A phenylalanine on a loop of the target, a peptidase C39-like domain-containing protein from Eubacteriales, is the landmark of this binding site. The starting design, a 63-residue minibinder, gathers around it. Every structure and outcome here is computed, and none has experimental confirmation.

Target: MKIRLRKLSIILICAFISLNITNPINAKASWIYTTITTGFQKQERTNWCWVASARNMAVTKVSKVNVVKSQSNVVQIIKGSIKNETGSLRETSKAIKIFNVSCKSSYKFARLSFKTLKEKINKGGGVIMAMQNPLYGGHAVLLYGYDSNGKVKVYDPKKGPIICRYTDLRDGKTLSGYSYEQSIYY

Starting design: MTEYERLEQKFAKLVDEVEEQFKNREEAKKYLKEYLKEKAKTKEGRILLRIFRKYEKYLYRRI

Here is the predicted structure of the unmutated complex.
Amino acid sequence: MKIRLRKLSIILICAFISLNITNPINAKASWIYTTITTGFQKQERTNWCWVASARNMAVTKVSKVNVVKSQSNVVQIIKGSIKNETGSLRETSKAIKIFNVSCKSSYKFARLSFKTLKEKINKGGGVIMAMQNPLYGGHAVLLYGYDSNGKVKVYDPKKGPIICRYTDLRDGKTLSGYSYEQSIYY
Amino acid sequence: MTEYERLEQKFAKLVDEVEEQFKNREEAKKYLKEYLKEKAKTKEGRILLRIFRKYEKYLYRRI
């Protein structure tokens, strides 16, 4: 009887382990990141997600010690004054280069595919995901990592770092109806 | 670089040039649309107009 009870306990443990192997939840994910993943800033004003994300995208490539200008410095340069205003894709791409001259970027009026997003991260620089909400307008977040299970790491200049499923982020499920529409990339 | 990719780059440059001429984004978009309709007399112009129609919803959006 004692031996039978021990065998049943081993079977339950093996079944539990086997069930976990066949349905892994948060099992060992293999993460790939930008070259630098520290030194990101939150936005200093309510409409500065674009310039904050531009700074953080530069930081992924050259580190915060080489990104000396503030968000307000760069707003002043681009807008002619320090004002709490949204930015265009062009202004955001320009901001990245103003934060560091070696940080030249492109922009596209569409999503990059997840395959292309991963390829950009593999090269070490971040990607700005330009988001839109039908009621609240635009937002910008920085993609800086992905895993083998369809998850991503993004830095929201409002909320800080977020881990989420790419498809949920893309489709407006992660950020309260903000869906991914446009791209800024190296 | 493919010819389509070259024309996408040309289109992005044109979008920027038109934006600089207008204070109002809807005026810039309207001007660009009419400009590209006129250019659609050539194959390149027709491709550029097709690219405009693909991205029209997203042009000059703010973040």
């Amino acid at each position: 009887m004692k031996i039978r009870l021990r065998k049943l306990s081993i079977i339950l443990i093996c079944a539990f382990i086997s069930l976990n192997i066949t349905n892994p939840i948060n099992a060992k994910a293999s993460w790939i990141y930008t070259t630098i993943t520290t030194g990101f800033q939150k936005q200093e004003r309510t409409n500065w997600c674009w310039v904050a994300s531009a700074r953080n995208m530069a930081v992924t490539k050259v580190s915060k010690v080489n990104v000396v200008k503030s968000q307000s410095n760069v707003v002043q340069i681009i807008k002619g004054s320090i004002k709490n205003e949204t930015g265009s894709l062009r202004e955001t791409s320009k901001a990245i280069k103003i934060f560091n001259v070696s940080c030249k970027s492109s922009y596209k009026f569409a999503r990059l595919s997840f395959k292309t997003l991963k390829e950009k991260i593999n090269k070490g620089g971040g990607v700005i995901m330009a988001m839109q909400n039908p009621l609240y307008g635009g937002h910008a977040v920085l993609l800086y990592g992905y895993d083998s299970n369809g998850k991503v790491k993004v830095y929201d200049p409002k909320k800080g770092p977020i881990i989420c499923r790419y498809t949920d982020l893309r489709d407006g499920k992660t950020l309260s109806g903000y869906s991914y529409e446009q791209s800024i990339y190296y | 670089m493919t010819e389509y990719e070259r024309l996408e780059q040309k289109f992005a440059k044109l979008v920027d040039e038109v934006e600089e001429q207008f204070k109002n984004r809807e005026e810039a978009k309207k001007y660009l649309k009419e400009y590209l309709k006129e250019k659609a007399k050539t194959k390149e112009g027709r491709i550029l107009l097709r690219i405009f129609r693909k991205y029209e919803k997203y042009l000059y959006r703010r973040i």

That landmark is the target's Phe109, against which the binder lays Phe11, Val15, Tyr55 and Leu59. Acidic residues on the binder's first helix face the target's Arg90, and the binder's last residue, Ile63, reaches a pocket lined by the target's Trp50, Ala130, His139 and Ala140. Each variant is built on the running best, initially the starting design, and compared with it.

## Variant 1: R61K

Q: R61K would impair recognition of the target. True?

A: Not true; predicted recognition stays steady. In the binder's tail, Arg61 rests against the target's Gln132 and forms a salt bridge with its Glu181. Lysine, also long and positive, does both jobs. The starting design stays in place.

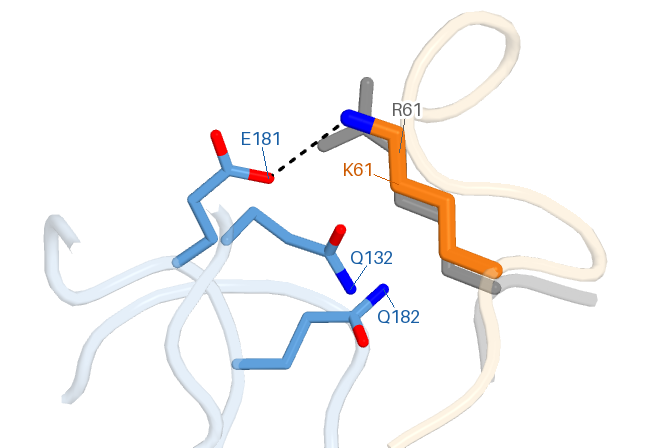
R61K beside the target's Gln132, Glu181 and Gln182, with the old side chain gray, the new one orange and target residues blue. Only one of the repeated predictions is pictured each time, with dashes for its possible hydrogen bonds; the text counts only contacts that most of the models share.

## Variant 2: Y58N

Q: Would the Y58N variant bind more weakly than the running best, or more strongly?

A: More strongly, the prediction says. Tyr58, on the binder's third helix, leans on the target's Glu181. Asparagine keeps the main-chain hydrogen bond to the target's Gln182 and adds bonds to the backbone of its Phe109 and Glu181. A short amide seems to suit these exposed backbone groups better than a ring. The binder's Arg61 meanwhile trades its salt bridge for a hydrogen bond to the target's Gln132. Y58N is carried forward.

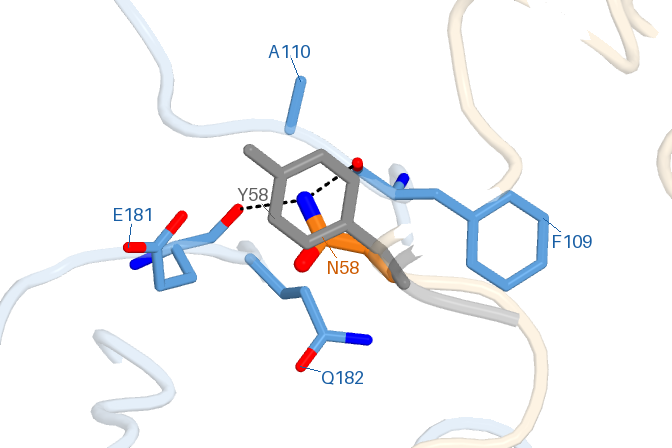
Y58N with the target's Phe109, Ala110, Glu181 and Gln182.

## Variant 3: L59G

Q: Does L59G bring about stronger binding?

A: No, predicted binding weakens sharply. Leu59, just past the binder's third helix, covers part of the target's Phe109. With glycine, no reliable placement of the binder emerges. Removing the side chain probably leaves a hydrophobic gap and loosens the tail. Leucine stays.

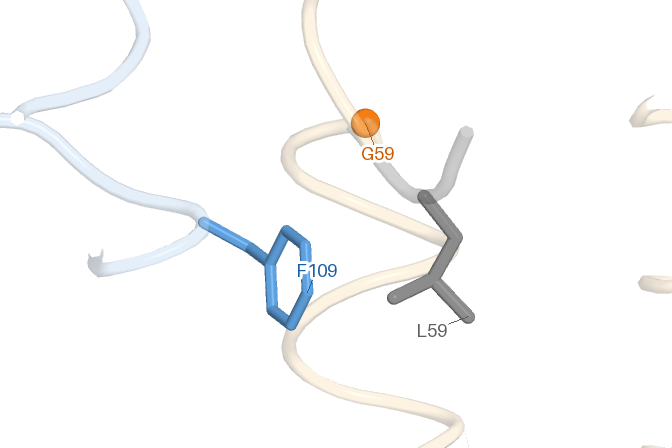
L59G near the target's Phe109, laid onto the earlier design's pose.

## Variant 4: D16E/K57F/R62Y

Q: How does D16E/K57F/R62Y alter the way the binder recognises the target?

A: Predicted recognition worsens, and the binding position becomes uncertain. The binder's Asp16 hydrogen-bonds to the target's Tyr107, while its Lys57 and Arg62 pair with the target's Glu181 and Glu91 respectively. Aromatic rings cannot form those salt bridges, and glutamate lengthens the acid at 16. Any of these could be responsible, and none is kept.

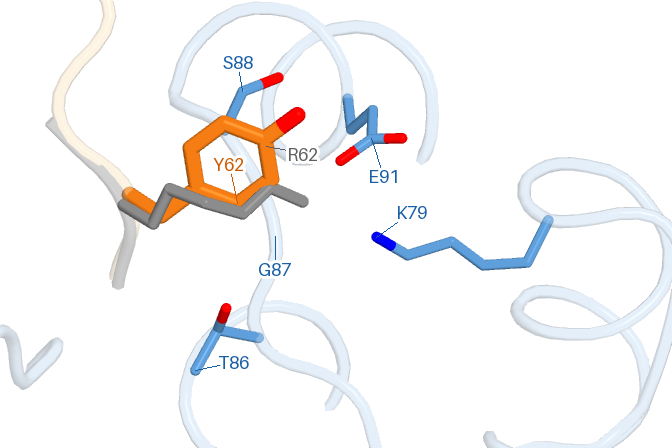
R62Y with the target's Lys79, Thr86, Gly87, Ser88 and Glu91.

## Variant 5: Y55Q/R61S/I63Q

Q: Does Y55Q/R61S/I63Q do anything to binding at all?

A: Yes, it is predicted to weaken it greatly, leaving no dependable bound structure. The binder's Tyr55 lies on the target's Phe109 and Ala110, Arg61 on its Gln132, and Ile63 in its Trp50 pocket. Polar glutamines plausibly suit the two hydrophobic spots poorly, though serine's share cannot be separated. The set is dropped.

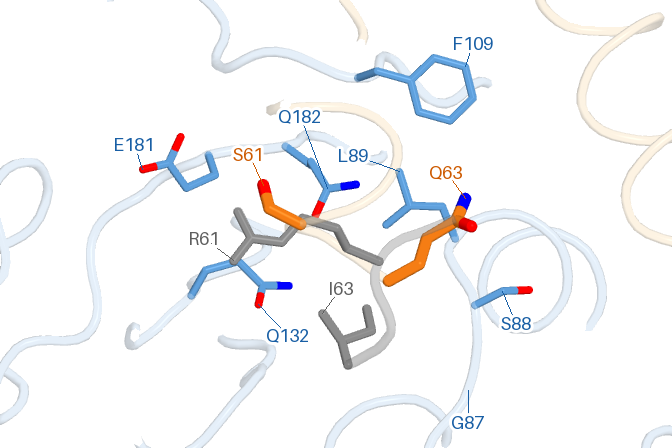
I63Q and R61S, laid onto the earlier pose, with target residues including Gly87, Leu89 and Gln132.

## Variant 6: R61T

Q: R61T would impair recognition. Is that so?

A: No, modelled recognition is about the same. Threonine still touches the target's Gln132, and hydrogen-bonds to its Gln182 instead. Since lysine is also tolerated, binder position 61 appears to need neither arginine's shape nor its charge. The running best is unchanged.

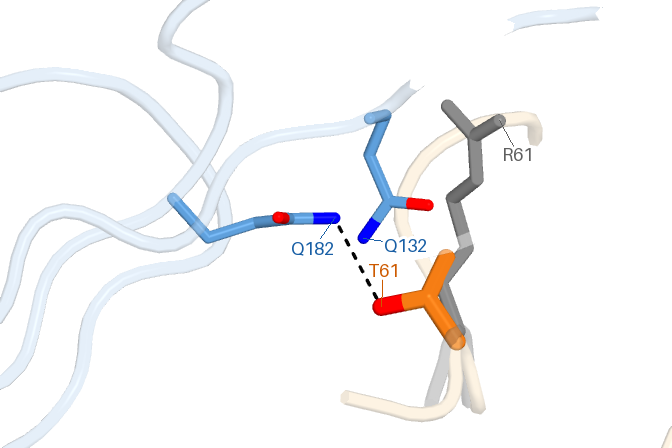
R61T beside the target's Gln132 and Gln182.

## Variant 7: R62K

Q: Would R62K bind more weakly or more strongly?

A: More strongly, according to the prediction. The binder's Arg62 hydrogen-bonds to the target's Thr86 and pairs with its Glu91. Lysine gives these up, stays near the target's like-charged Lys79, and keeps touching its Gly87. Elsewhere, the binder's Glu19 settles against the target's Arg90 and its Tyr55 against Lys108, while other contacts lapse. These exchanges do not clearly explain the gain. R62K is carried forward.

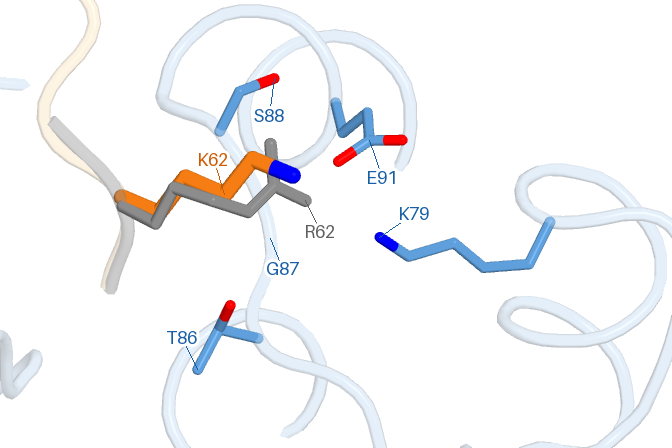
R62K with the target's Lys79, Thr86, Gly87, Ser88 and Glu91.

## Variant 8: E8K/K57E/L59R

Q: Does E8K/K57E/L59R strengthen binding?

A: No, computed binding is far weaker, with no trustworthy arrangement of the complex. The binder's Glu8 grazes the target's Lys108 and its Lys57 pairs with the target's Glu181, so both reversals would bring like charges together. Arginine also puts a charge where Leu59 covers the target's Phe109. All are plausible causes, and all are discarded.

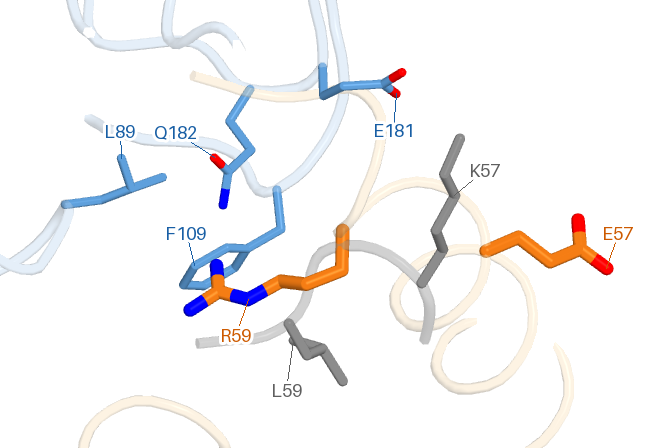
L59R and K57E, laid onto the earlier pose, with the target's Leu89, Phe109, Glu181 and Gln182.

## Variant 9: A12I/V15T/L59I

Q: How does A12I/V15T/L59I change recognition?

A: Predicted recognition improves. Ala12, on the binder's first helix, has no lasting contact, whereas isoleucine reaches the target's Tyr107 and Phe109. The binder's Thr15 and Ile59 both stay against Phe109, as their predecessors did. Extra hydrophobic cover from position 12 is an appealing explanation, but it is not tested alone. All three are carried forward.

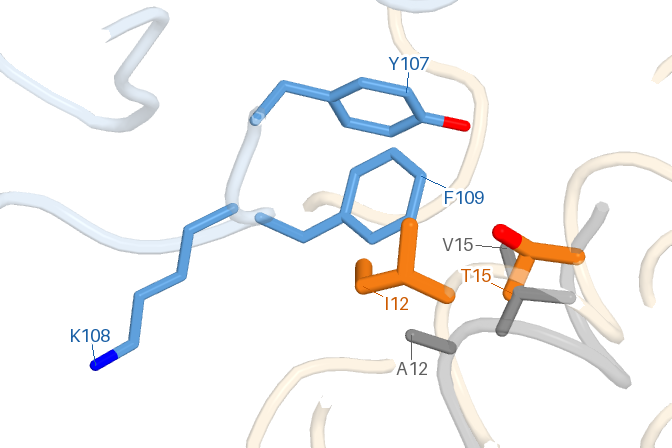
V15T and A12I with the target's Tyr107, Lys108 and Phe109.

## Variant 10: E19K

Q: Does E19K make any difference to binding?

A: Yes, it is predicted to weaken it severely. Glu19, on the binder's first helix, hydrogen-bonds to the target's Ser88 and lies along its Arg90. Lysine holds no stable contact, and the binder's Glu20 also stops packing against Arg90. Repulsion from that arginine is the likely cause. Glutamate stays.

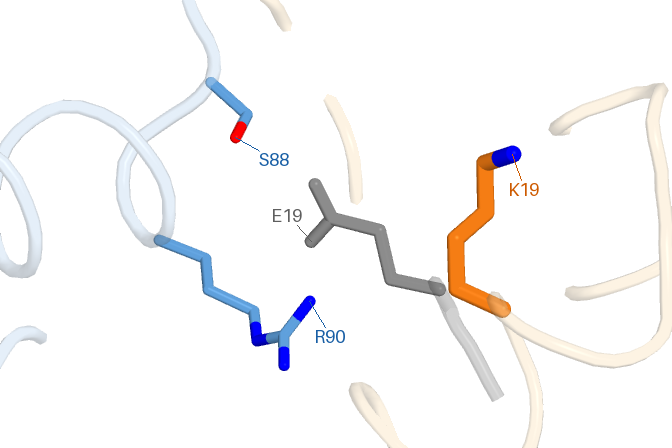
E19K near the target's Ser88 and Arg90.

## Variant 11: E8Y/E20D/K57L

Q: E8Y/E20D/K57L would impair recognition. True?

A: True; predicted recognition suffers heavily, and the binder shifts on the target. Tyrosine at 8 touches the target's Lys108 and bonds to its Phe109 backbone, but gives up a salt bridge to Lys108. The shorter Asp20 still pairs with the target's Arg90 without packing against it, and Leu57 loses the target's Glu181. Lost charge pairs may matter, though no replacement is isolated. None is kept.

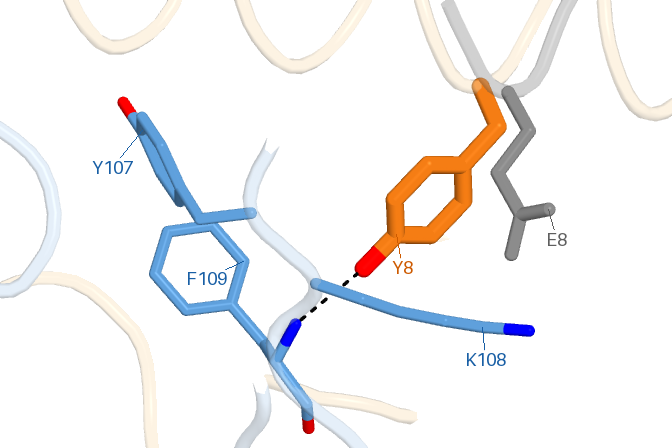
E8Y with the target's Tyr107, Lys108 and Phe109.

## Variant 12: D16W

Q: Would D16W bind more weakly than the running best, or more strongly?

A: Much more weakly, as modelled. The binder's Asp16 sits against the target's Arg90 and Tyr107, hydrogen-bonding to the tyrosine. With tryptophan, the binder finds no convincing position. The large ring probably crowds a spot suited to a small acid. Aspartate stays.

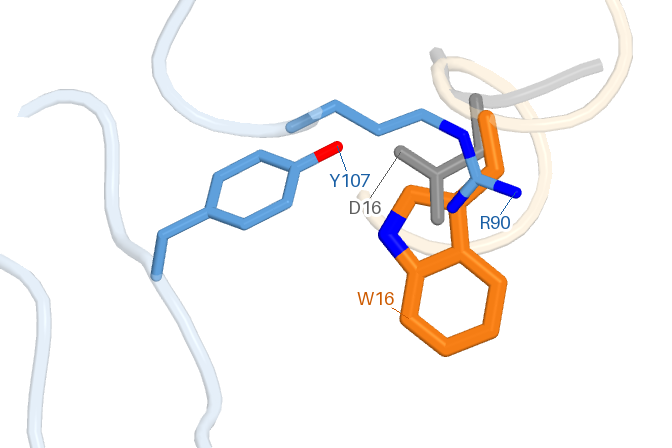
D16W with the target's Arg90 and Tyr107.

## Variant 13: Y60F

Q: Does Y60F bring about stronger binding?

A: Yes, stronger binding is predicted. Either ring at this position in the binder's tail only brushes the target's Phe109, and the binder's Asn58 and Arg61 lose main-chain hydrogen bonds to the target's Gln182. The contacts do not reveal why removing the hydroxyl helps. Y60F is carried forward.

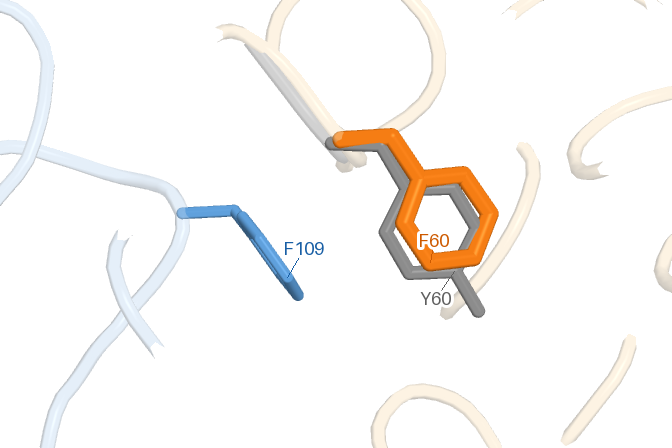
Y60F near the target's Phe109.

## Variant 14: Y4R/L14I/I51L

Q: How does Y4R/L14I/I51L affect recognition?

A: Computed recognition improves. Positions 4 and 14 lie on the binder's first helix and 51 on its third, and none keeps contact with the target before or after. An effect on the binder's own fold is possible, but the interface offers no explanation. All three are carried forward.

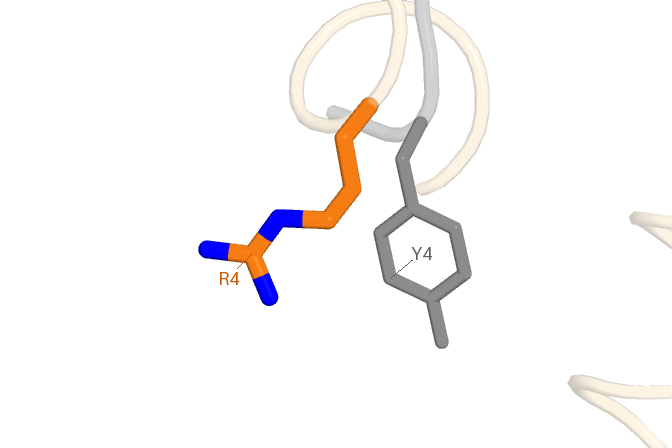
Y4R, with no target residue close enough to be drawn.

## Variant 15: D16Q/F60W/K62L

Q: Does D16Q/F60W/K62L do anything to binding?

A: Yes, predicted binding falls a long way. The binder's Gln16 keeps the hydrogen bond to the target's Tyr107 but brings no negative charge to its Arg90. Trp60 still only skims the target's Phe109, and Leu62 touches the target's Thr86 in place of Gly87. The binder's Lys57 and Asn58 also lose their bonds to the target's Glu181. The cause cannot be pinned on one replacement, and the set is dropped.

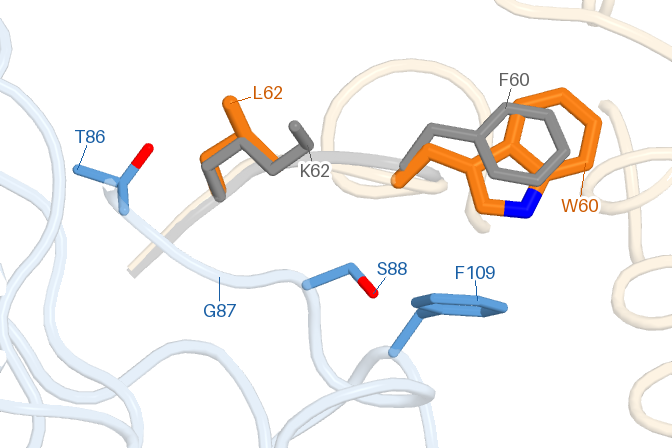
K62L and F60W with the target's Thr86, Gly87, Ser88 and Phe109.

## Variant 16: F11L/R61H/I63L

Q: F11L/R61H/I63L would impair recognition. True?

A: True, and the predicted loss is large. Leucine at binder position 11 no longer reaches the target's Phe109, while His61 stays against its Gln132. Leu63 remains in the Trp50 pocket, but gains the target's Leu89 and Gly138 and loses its Ala140. Reduced aromatic packing or an altered pocket fit could each contribute. None is kept.

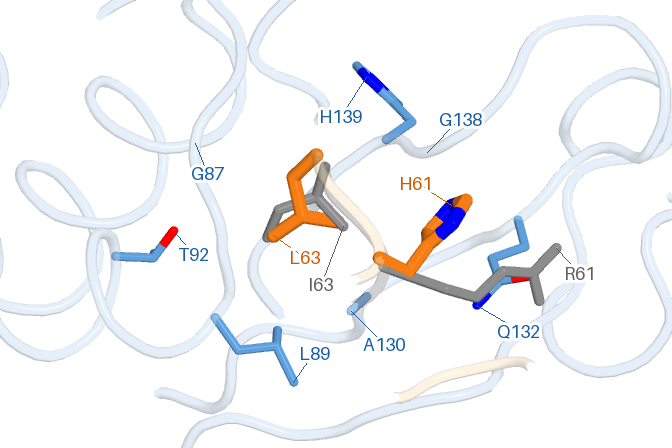
I63L and R61H with target residues including Leu89, Ala130, Gln132 and His139.

## What this target wants

The overall best is variant 14, which carries Y4R/A12I/L14I/V15T/I51L/Y58N/L59I/Y60F/R62K. Its modelled interface is confident, and it is predicted to bind far better than the starting design.

Final design: MTERERLEQKFIKITDEVEEQFKNREEAKKYLKEYLKEKAKTKEGRILLRLFRKYEKNIFRKI

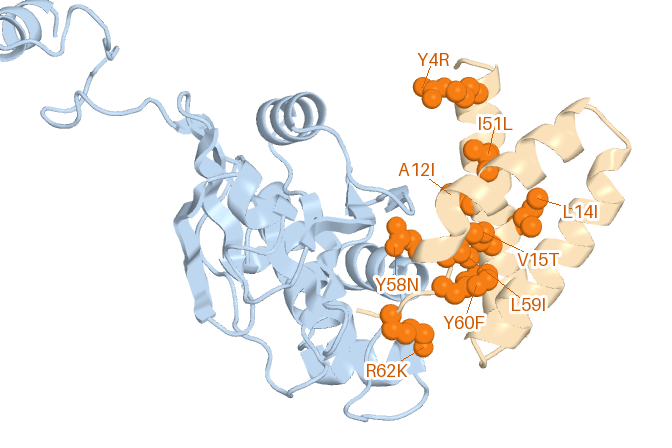
The whole final complex, with the target pale blue, the binder pale orange and side chains that differ from the start as orange spheres.

The predictions favor a largely hydrophobic collar around the target's Phe109: aromatic rings at binder positions 11 and 55, branched aliphatic chains at 12 and 59, and threonine tolerated at 15. A short amide at 58 suits the nearby target backbone. Facing the target's Arg90, they favor the binder's acidic Asp16, Glu19 and Glu20.

The binder's Lys57 pairs with the target's Glu181 and its Ile63 fills the Trp50 pocket, though both are only ever replaced in combinations. In the tail, phenylalanine is preferred to tyrosine at 60 and lysine to arginine at 62, while 61 accepts arginine, lysine or threonine.

The clearest things to avoid are glycine at 59, a bulky ring at 16 and a positive charge at 19, each of which alone sharply weakens predicted binding.